The target is a helix-turn-helix transcriptional regulator from an unclassified Pseudomonas.

Target sequence: MRFRMYQSFRNGTIGTRKMGNKISMSGWVGHKNKGLADRELICLLSVASGMTDKEIAQRDDLSPRSVKGRIESVMHKLSVYKRPAMVAEAMRKGIITPK

Starting antibody Fv, numbered sequentially along each chain: VH: QVQLVQSGSEVKKPGASVKVSCKASGYTDDDYRISWVRQAPGQGLEWMGWIDPLTDKTKYGNNLQGRVTVTTDTSTATAYMEVRSLTSDDTAVYYCARRYLGPPFWDLEVWGQGTLVTVSS VL: DVVMTQSPLSLPVTLGQPASISCRSSQSLLNKDFGNQLNWFQQRPGQSPRRLIYKASNRSSGVPDRFSGSGSGTTFTLKISRVEAEDVGIYYCMQDLGGLYTFGQGTKVEIK

Modelled complex:
């Protein structure tokens, strides 16, 4: 985990949240409100896009351990135990679709 | 081939506010960071802040914290930056820049054309 | 706060000759997981800035190979192996460690 002390809530202003029901990443569309928290859907899409835990952590200002925990939560919610199965099950359930 | 097009130049009086828009055309991936950078006449670049719509995070430069708000409207692919309580020290060209944060475009950074904001009495 | 210091601030160069710009940070920019968080930008007269280099040494797409970046930790260098007329402008380093960005003062490159 990198220099987080300057990133704490002292910066103050929260940006405008996206209000739509989907997000788009790297040739995938993620569909909100289908059983995953928005944070989990973002991690799922990132894995489907070929990102490693370290890359996701850098983008999202998280530790790699926190990223792994989110991915494990997604796998638990989808009743799968491996990342390829997670992506496949998410596709089968329409949680992510090709763009 | 993403292009960022900013709103036109503005002339403002001290104490007013200004809101600059930055609209993206072309590729519509949501995994990006929009930064705002300004440049006073004859001066260097000064980072003002950024917003990541995907994670709802923002950060601001220390000199402008409290007077600057950045926002997005992802349905129109438009980012906004507002500076309140303007003084003549805020006269500058204001740039938006988009950096993609995931594959395949991680090395892509695109800048808007700049918006001149002049603050004078 | 991270302070970024460039030298020289003004750099007259001869066409076809090499040029070198130095950037020094008040803190190490090396992240053990993500590398050196140092960027180089070019701003041609009357134009928006353009990123040339990221993570100290990686050229951005479309940037000619005469531009190279090097260095680690607190000291970084941008080199132009053979200066062309189109290389006139102001060059900035920028640190992006921890999400709070800081530019150097800029180096103005001019053809003699």
């Amino acid at each position: 985990m990198r220099f987080r002390m300057y990133q704490s809530f002292r910066n103050g202003t929260i940006g405008t949240r996206k209000m739509g029901n989907k997000i788009s990443m790297s040739g995938w569309v993620g569909h909100k409100n289908k059983g995953l928290a928005d944070r989990e859907l973002i991690c799922l899409l990132s894995v489907a896009s070929g990102m490693t835990d370290k890359e996701i952590a850098q983008r999202d200002d998280l530790s790699p351990r926190s990223v792994k925990g989110r991915i494990e939560s997604v796998m638990h919610k989808l009743s799968v135990y491996k990342r390829p199965a997670m992506v496949a099950e998410a596709m089968r359930k329409g949680i992510i679709t090709p763009k | 081939q993403v292009q960022l097009v900013q709103s036109g130049s503005e002339v403002k009086k001290p104490g007013a506010s200004v809101k600059v828009s930055c609209k993206a055309s072309g590729y519509t991936d949501d995994d990006y960071r929009i930064s705002w950078v300004r440049q006073a006449p004859g001066q260097g670049l000064e980072w003002m802040g950024w917003i990541d719509p995907l994670t709802d995070k923002t950060k601001y430069g220390n000199n402008l914290q409290g007077r600057v708000t950045v926002t997005t409207d992802t349905s129109t692919a438009t980012a906004y930056m507002e500076v309140r309580s303007l003084t003549s020290d805020d006269t500058a060209v204001y740039y938006c820049a988009r950096r993609y944060l995931g594959p395949p475009f991680w090395d892509l950074e695109v800048w808007g054309q700049g918006t001149l904001v002049t603050v004078s009495s | 706060d991270v302070v970024m210091t460039q030298s020289p601030l003004s750099l007259p160069v001869t066409l076809g000759q090499p040029a070198s710009i130095s950037c020094r940070s008040s803190q190490s920019l090396l992240n053990k997981d993500f590398g050196n968080q140092l960027n180089w930008f070019q701003q041609r007269p009357g134009q928006s800035p353009r990123r040339l280099i990221y993570k100290a040494s990686n050229r951005s797409s479309g940037v000619p190979d005469r531009f190279s970046g090097s260095g680690s930790g607190t000291t970084f260098t941008l080199k132009i192996s053979r200066v062309e007329a189109e290389d006139v402008g102001i060059y900035y380093c920028m640190q992006d460690l921890g999400g709070l960005y800081t530019f150097g003062q800029g180096t103005k490159v001019e053809i003699k």

All structures and outcomes here are computed predictions, and none has been confirmed by experiment.

If only mutants predicted to bind better are worth making, does heavy-chain D56Q with light-chain N31V qualify?

Result: No, predicted binding falls sharply. Heavy-chain D56 in CDR-H2 forms a salt bridge with target R17 that neutral glutamine cannot reproduce, while light-chain N31 in CDR-L1 has no stable contact. The lost charge may matter, but the mutant cannot be placed reliably on the target.

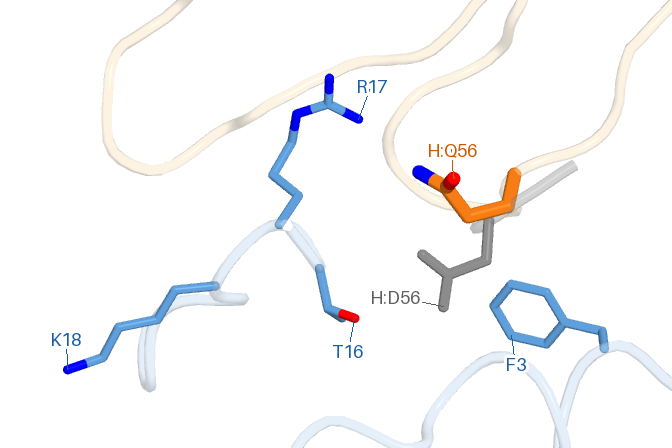
Heavy-chain D56Q near target T16, R17 and K18, with the old side chain gray, the new one orange and target residues blue. These views use one predicted model apiece and draw its polar contacts as dashes; the description keeps to bonds found in a majority of the models.

Would the antibody bind better or worse with heavy-chain R33Y and light-chain N31W?

Result: Worse, in the prediction. Heavy-chain R33 in CDR-H1 only grazes target R59, and light-chain N31 contributes no regular contact. Both become aromatic and no dependable binding mode emerges, so the contacts leave this loss unexplained.

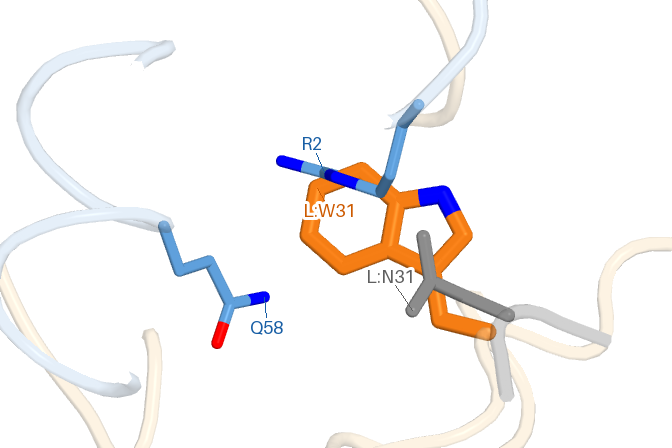
Light-chain N31W, overlaid on the earlier pose, near target R2 and Q58.

What do light-chain D33R and F34A do to predicted affinity?

Result: They reduce it greatly, leaving the placement uncertain. In CDR-L1, F34 lies against K54, A57 and Q58 of a target helix, and D33 brushes K54. Alanine removes the ring, while arginine puts positive charge near that lysine. Either could hurt.

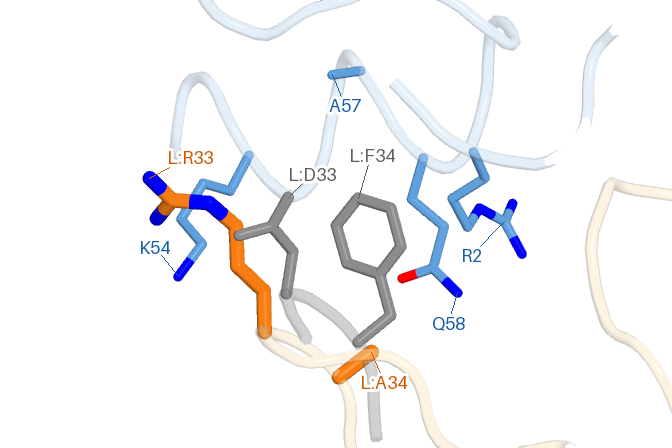
Light-chain D33R and F34A, overlaid on the earlier pose, near target K54, A57 and Q58.

Which way does predicted affinity move with light-chain F34T and D96N?

Result: Downward, with no trustworthy pose. Light-chain D96 in CDR-L3 has no consistent target contact. The likelier cause is small, polar threonine covering less of the helix than phenylalanine does.

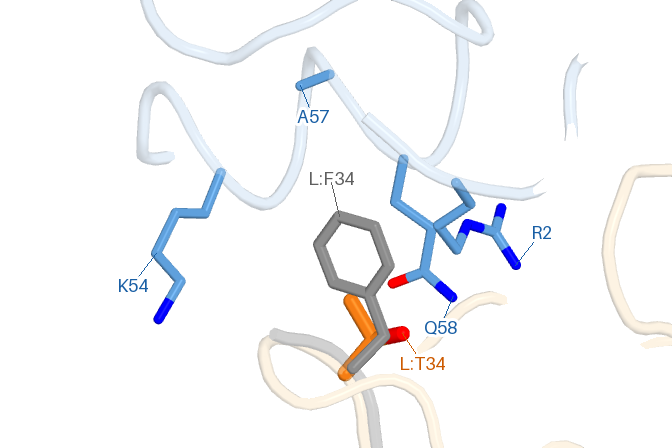
Light-chain F34T, overlaid on the earlier pose, near target K54, A57 and Q58.

Does heavy-chain D52N with G102E earn a place by improving predicted binding?

Result: No, it falls steeply and the pose is unresolved. D52 in CDR-H2 lightly touches target R59, and G102 in CDR-H3 skims target M51. Removing an acid near arginine could be costly, as could adding a sizeable charged side chain beside methionine.

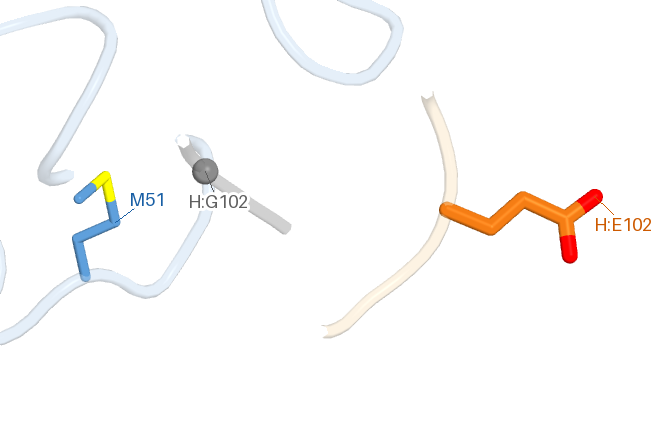
Heavy-chain G102E, overlaid on the earlier pose, near target M51.

Is binding expected to be better or worse after heavy-chain K57V and light-chain D33K?

Result: Much worse, without a reliable pose. Heavy-chain K57 in CDR-H2 hydrogen-bonds to the backbone of target D60, which valine's side chain cannot do. Light-chain D33K again brings positive charge toward target K54, so repulsion may contribute.

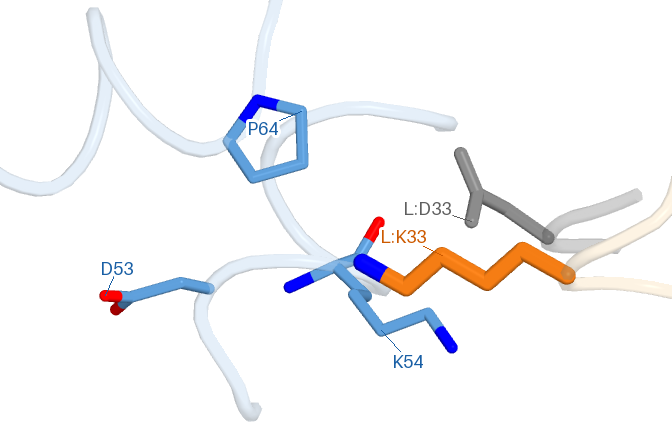
Light-chain D33K, overlaid on the earlier pose, near target D53, K54 and P64.

How do heavy-chain T58A and light-chain F34I affect modelled affinity?

Result: They lower it, and the placement is unclear. Heavy-chain T58 in CDR-H2 hydrogen-bonds to the backbone of target T13, and alanine lacks its hydroxyl. Isoleucine keeps light-chain position 34 hydrophobic but offers the helix no flat ring.

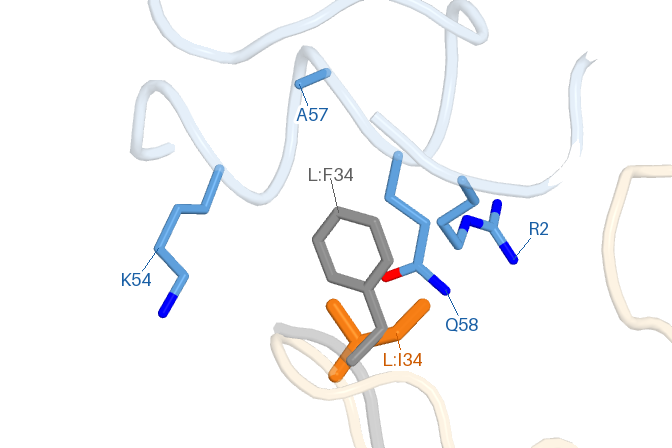
Light-chain F34I, overlaid on the earlier pose, near target K54, A57 and Q58.

Where does predicted affinity go with heavy-chain W106H and light-chain F34A?

Result: Down, with no convincing pose. Heavy-chain W106 in CDR-H3 rests on target M51 and E55, next to the patch under light-chain F34. Shrinking both side chains probably leaves too little surface against this region.

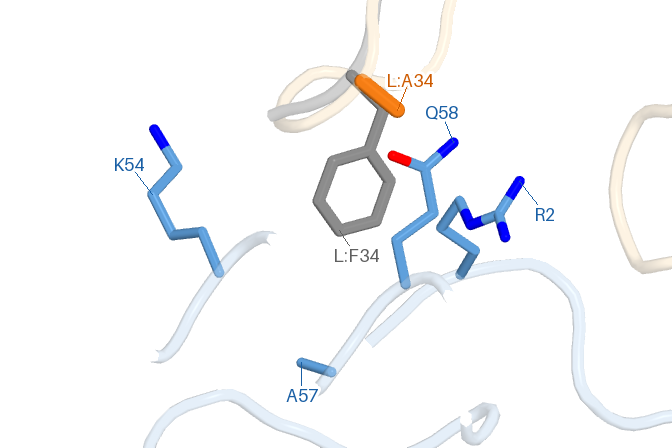
Light-chain F34A, overlaid on the earlier pose, near target K54, A57 and Q58.

If the bar is stronger predicted binding, does heavy-chain K57R with P103L clear it?

Result: No, it stays about level. In CDR-H3, P103 hydrogen-bonds through its backbone to target S26 and touches S49 and M51; leucine instead meets M51 and E55 as the antibody repositions. Heavy-chain R57 gives up the bond to target D60 and nears the like charge of target R39. Heavy-chain D56 loses its salt bridge, and W106 its packing. The new leucine contacts may offset these losses.

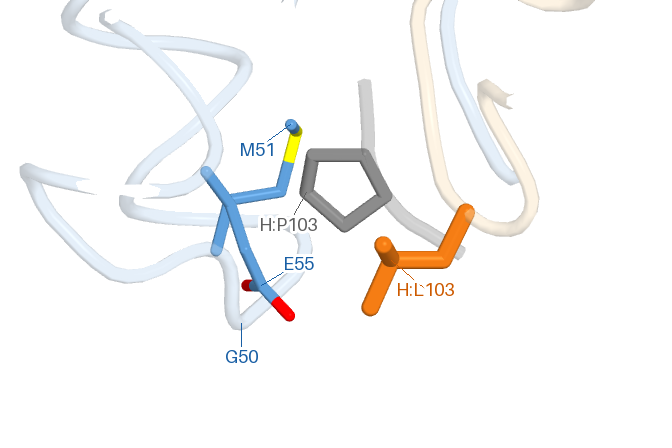
Heavy-chain P103L near target G50, M51 and E55, with the old binder overlaid on the new pose.

Should heavy-chain D29F with P103N bind better or worse?

Result: Far worse, as modelled, with no settled pose. D29 in CDR-H1 touches target M25 and hydrogen-bonds to the backbone of S26, a bond phenylalanine's side chain cannot make. Since leucine can apparently replace P103, proline itself seems dispensable, though polar asparagine may suit target M51 poorly.

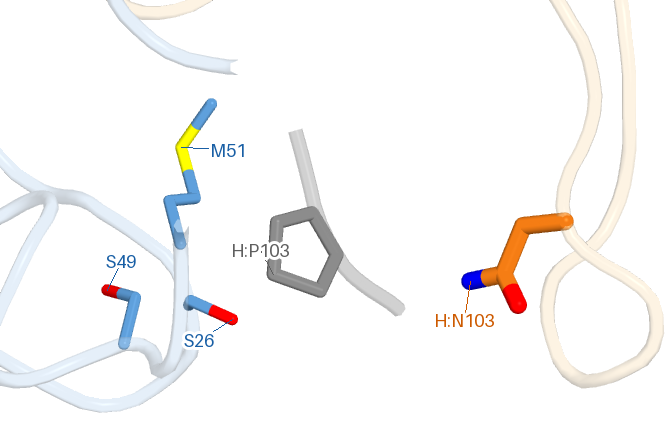
Heavy-chain P103N, overlaid on the earlier pose, near target S26, S49 and M51.

What happens to predicted affinity with heavy-chain L101D and light-chain N31W?

Result: It drops heavily, and the pose is indeterminate. Heavy-chain L101 in CDR-H3 leans on target R59. Aspartate might seem a natural partner for arginine, but partly burying a charge can be expensive. Light-chain N31W, seen in an earlier weaker mutant, may share the blame.

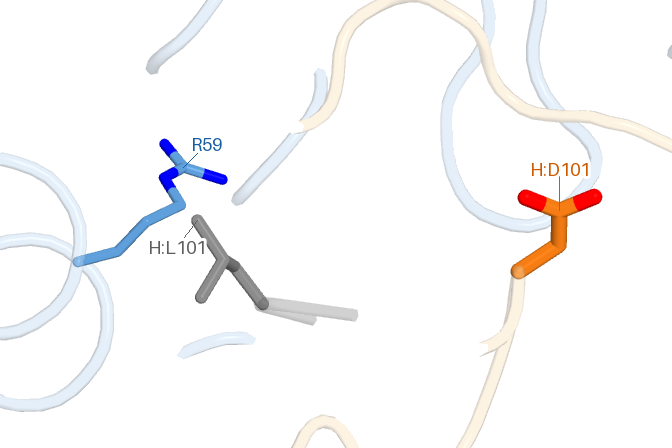
Heavy-chain L101D, overlaid on the earlier pose, near target R59.

In which direction do heavy-chain L54A and light-chain F34I take predicted affinity?

Result: Downward, again without a credible pose. Heavy-chain L54 in CDR-H2 nestles among target I23, M25, I42 and R59, a largely hydrophobic patch that alanine is probably too short to fill. Light-chain F34I also removes the ring from the helix. The starting sequence remains the working design.

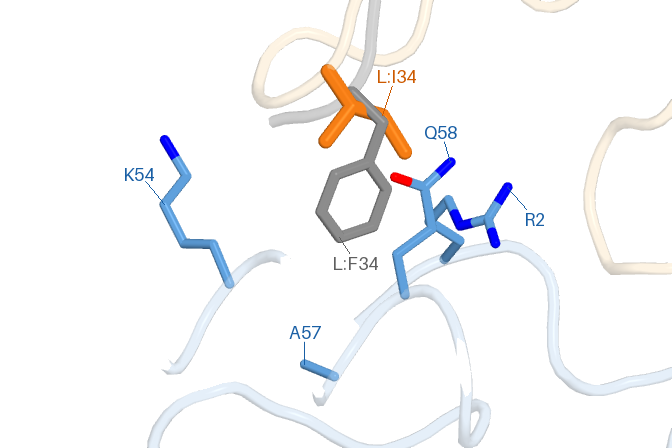
Light-chain F34I, overlaid on the earlier pose, near target K54, A57 and Q58.

On predicted binding, is heavy-chain L101G with L108F worth keeping?

Result: Yes, it improves, and this mutant becomes the working design. Glycine gives up L101's contact with target R59, and position 108, also in CDR-H3, has no lasting contact before or after. The antibody resettles, and heavy-chain R99 now lies against R59 and hydrogen-bonds to its backbone.

There are costs: heavy-chain P103 loses its bond to target S26, W106 leaves target E55, and D52 approaches the like-charged target D60. A reshaped loop may explain the net gain, but neither mutation can be credited alone.

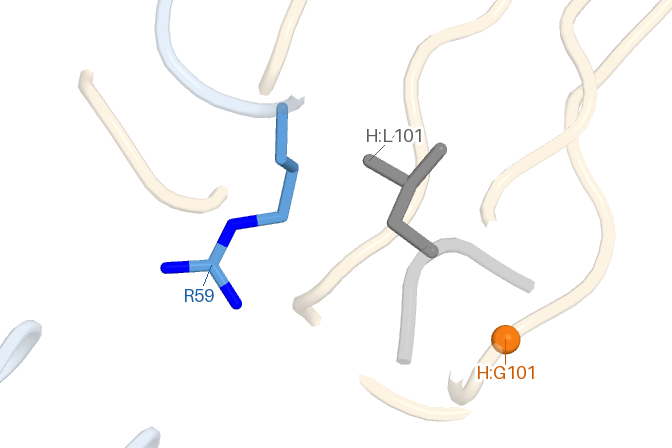
Heavy-chain L101G near target R59.

Is the working design expected to bind better or worse with heavy-chain P53G and G102A?

Result: Better, and both mutations carry forward. Neither position holds a stable target contact before or after, although the binding mode adjusts. Glycine may loosen CDR-H2 while alanine restrains CDR-H3, but the contacts do not explain the gain.

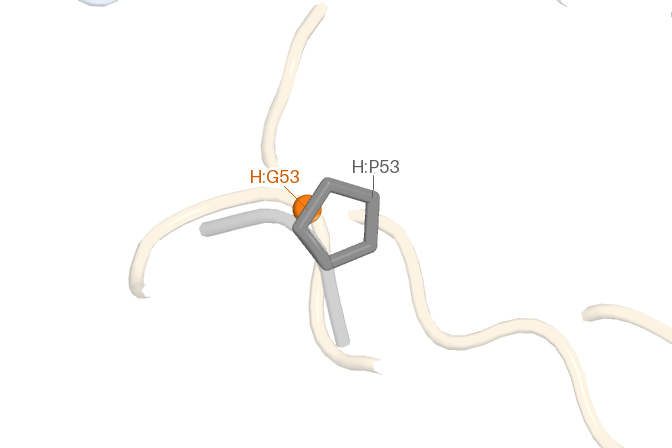
Heavy-chain P53G, with no target residue close enough to draw.

What do heavy-chain D30L and F105H do to computed affinity?

Result: They cut it sharply. D30 in CDR-H1 hydrogen-bonds to the backbone of S24 in a target strand, using both its own backbone and its side chain. F105 in CDR-H3 covers target M51 and Q58. Neither replacement keeps those contacts.

As the antibody moves, heavy-chain T28 loses target K99 and D29 loses S24. New contacts from heavy-chain L54 to target I23, heavy-chain W106 to R59 and light-chain G99 to D61 apparently cannot compensate.

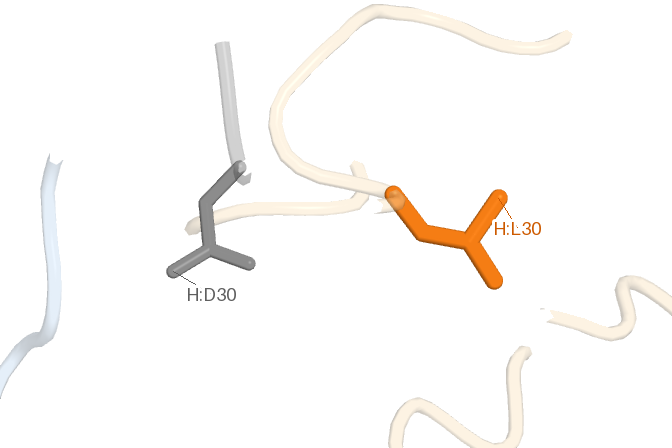
Heavy-chain D30L, with the old binder overlaid on the new pose and no target residue close enough to draw.

Which way does modelled affinity go with heavy-chain D30W and light-chain K55Q?

Result: Down. Tryptophan loses the bonds to target S24, and light-chain position 55 in CDR-L2 goes from hydrogen-bonding with target Q58 to grazing it. In the altered pose, heavy-chain D56 gains a salt bridge to target K18 and A102 meets target Y6, but heavy-chain T28 and D29 again lose K99 and S24. The repetition suggests that D30 anchors its loop.

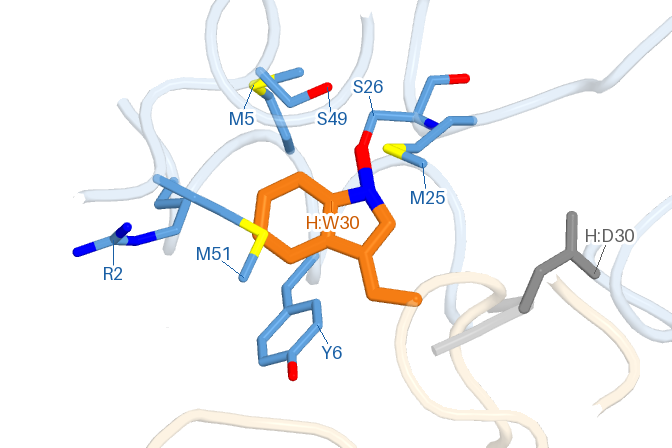
Heavy-chain D30W near target Y6, M25 and S26, with the old binder overlaid on the new pose.

Does heavy-chain F105L with light-chain D33G qualify as a predicted improvement?

Result: No, predicted binding is far weaker and the antibody sits differently. Leucine loses F105's hold on target M51 and Q58, as histidine did. Glycine keeps light-chain D33's backbone hydrogen bond to target K54 but loses contact with P64. Both losses may count.

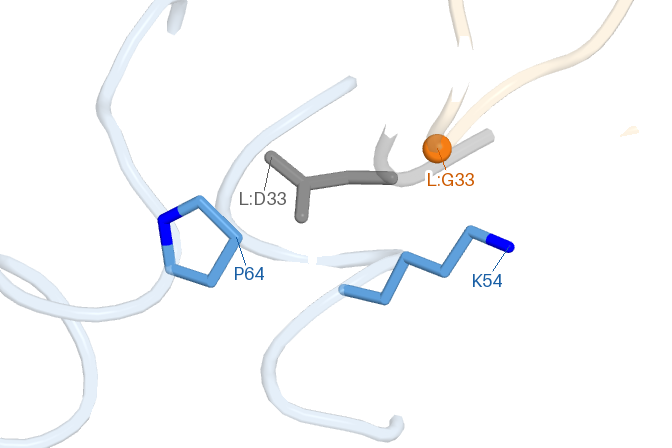
Light-chain D33G near target K54 and P64.

The best design carries heavy-chain P53G, L101G, G102A and L108F. It is predicted to bind far better than the start, with moderate confidence in its interface.

Final sequence: VH: QVQLVQSGSEVKKPGASVKVSCKASGYTDDDYRISWVRQAPGQGLEWMGWIDGLTDKTKYGNNLQGRVTVTTDTSTATAYMEVRSLTSDDTAVYYCARRYGAPPFWDFEVWGQGTLVTVSS VL: DVVMTQSPLSLPVTLGQPASISCRSSQSLLNKDFGNQLNWFQQRPGQSPRRLIYKASNRSSGVPDRFSGSGSGTTFTLKISRVEAEDVGIYYCMQDLGGLYTFGQGTKVEIK

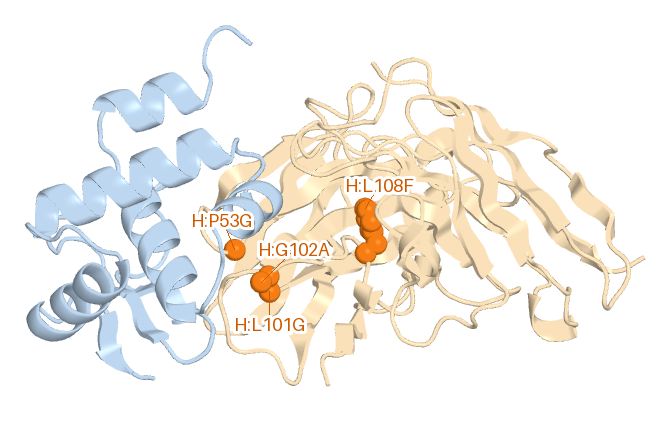
The final complex, with the target pale blue, the binder pale orange and side chains that differ from the start as orange spheres.

Mutations always come in pairs here, so each position's role is inferred. Against the target helix, the predictions favor phenylalanine at light-chain 34, over K54, A57 and Q58, and at heavy-chain 105, over M51 and Q58. They also favor a substantial hydrophobic side chain at heavy-chain 54, against target M25 and I42.

Polar contacts complete the modelled interface. Heavy-chain aspartates 29 and 30 hold the target around S24, D29 also pairs with target K99, and heavy-chain R33 pairs with target D61. Heavy-chain R99 bonds to target R59, light-chain K55 to Q58, and light-chain D33 to K54.

The predictions disfavor replacing either phenylalanine, putting hydrophobic bulk at heavy-chain 29 or 30, placing acids at heavy-chain 101 or 102, and adding positive charge at light-chain 33. They favor keeping the main contacts while adjusting the loops around them, with small residues at heavy-chain 53, 101 and 102 alongside phenylalanine at 108.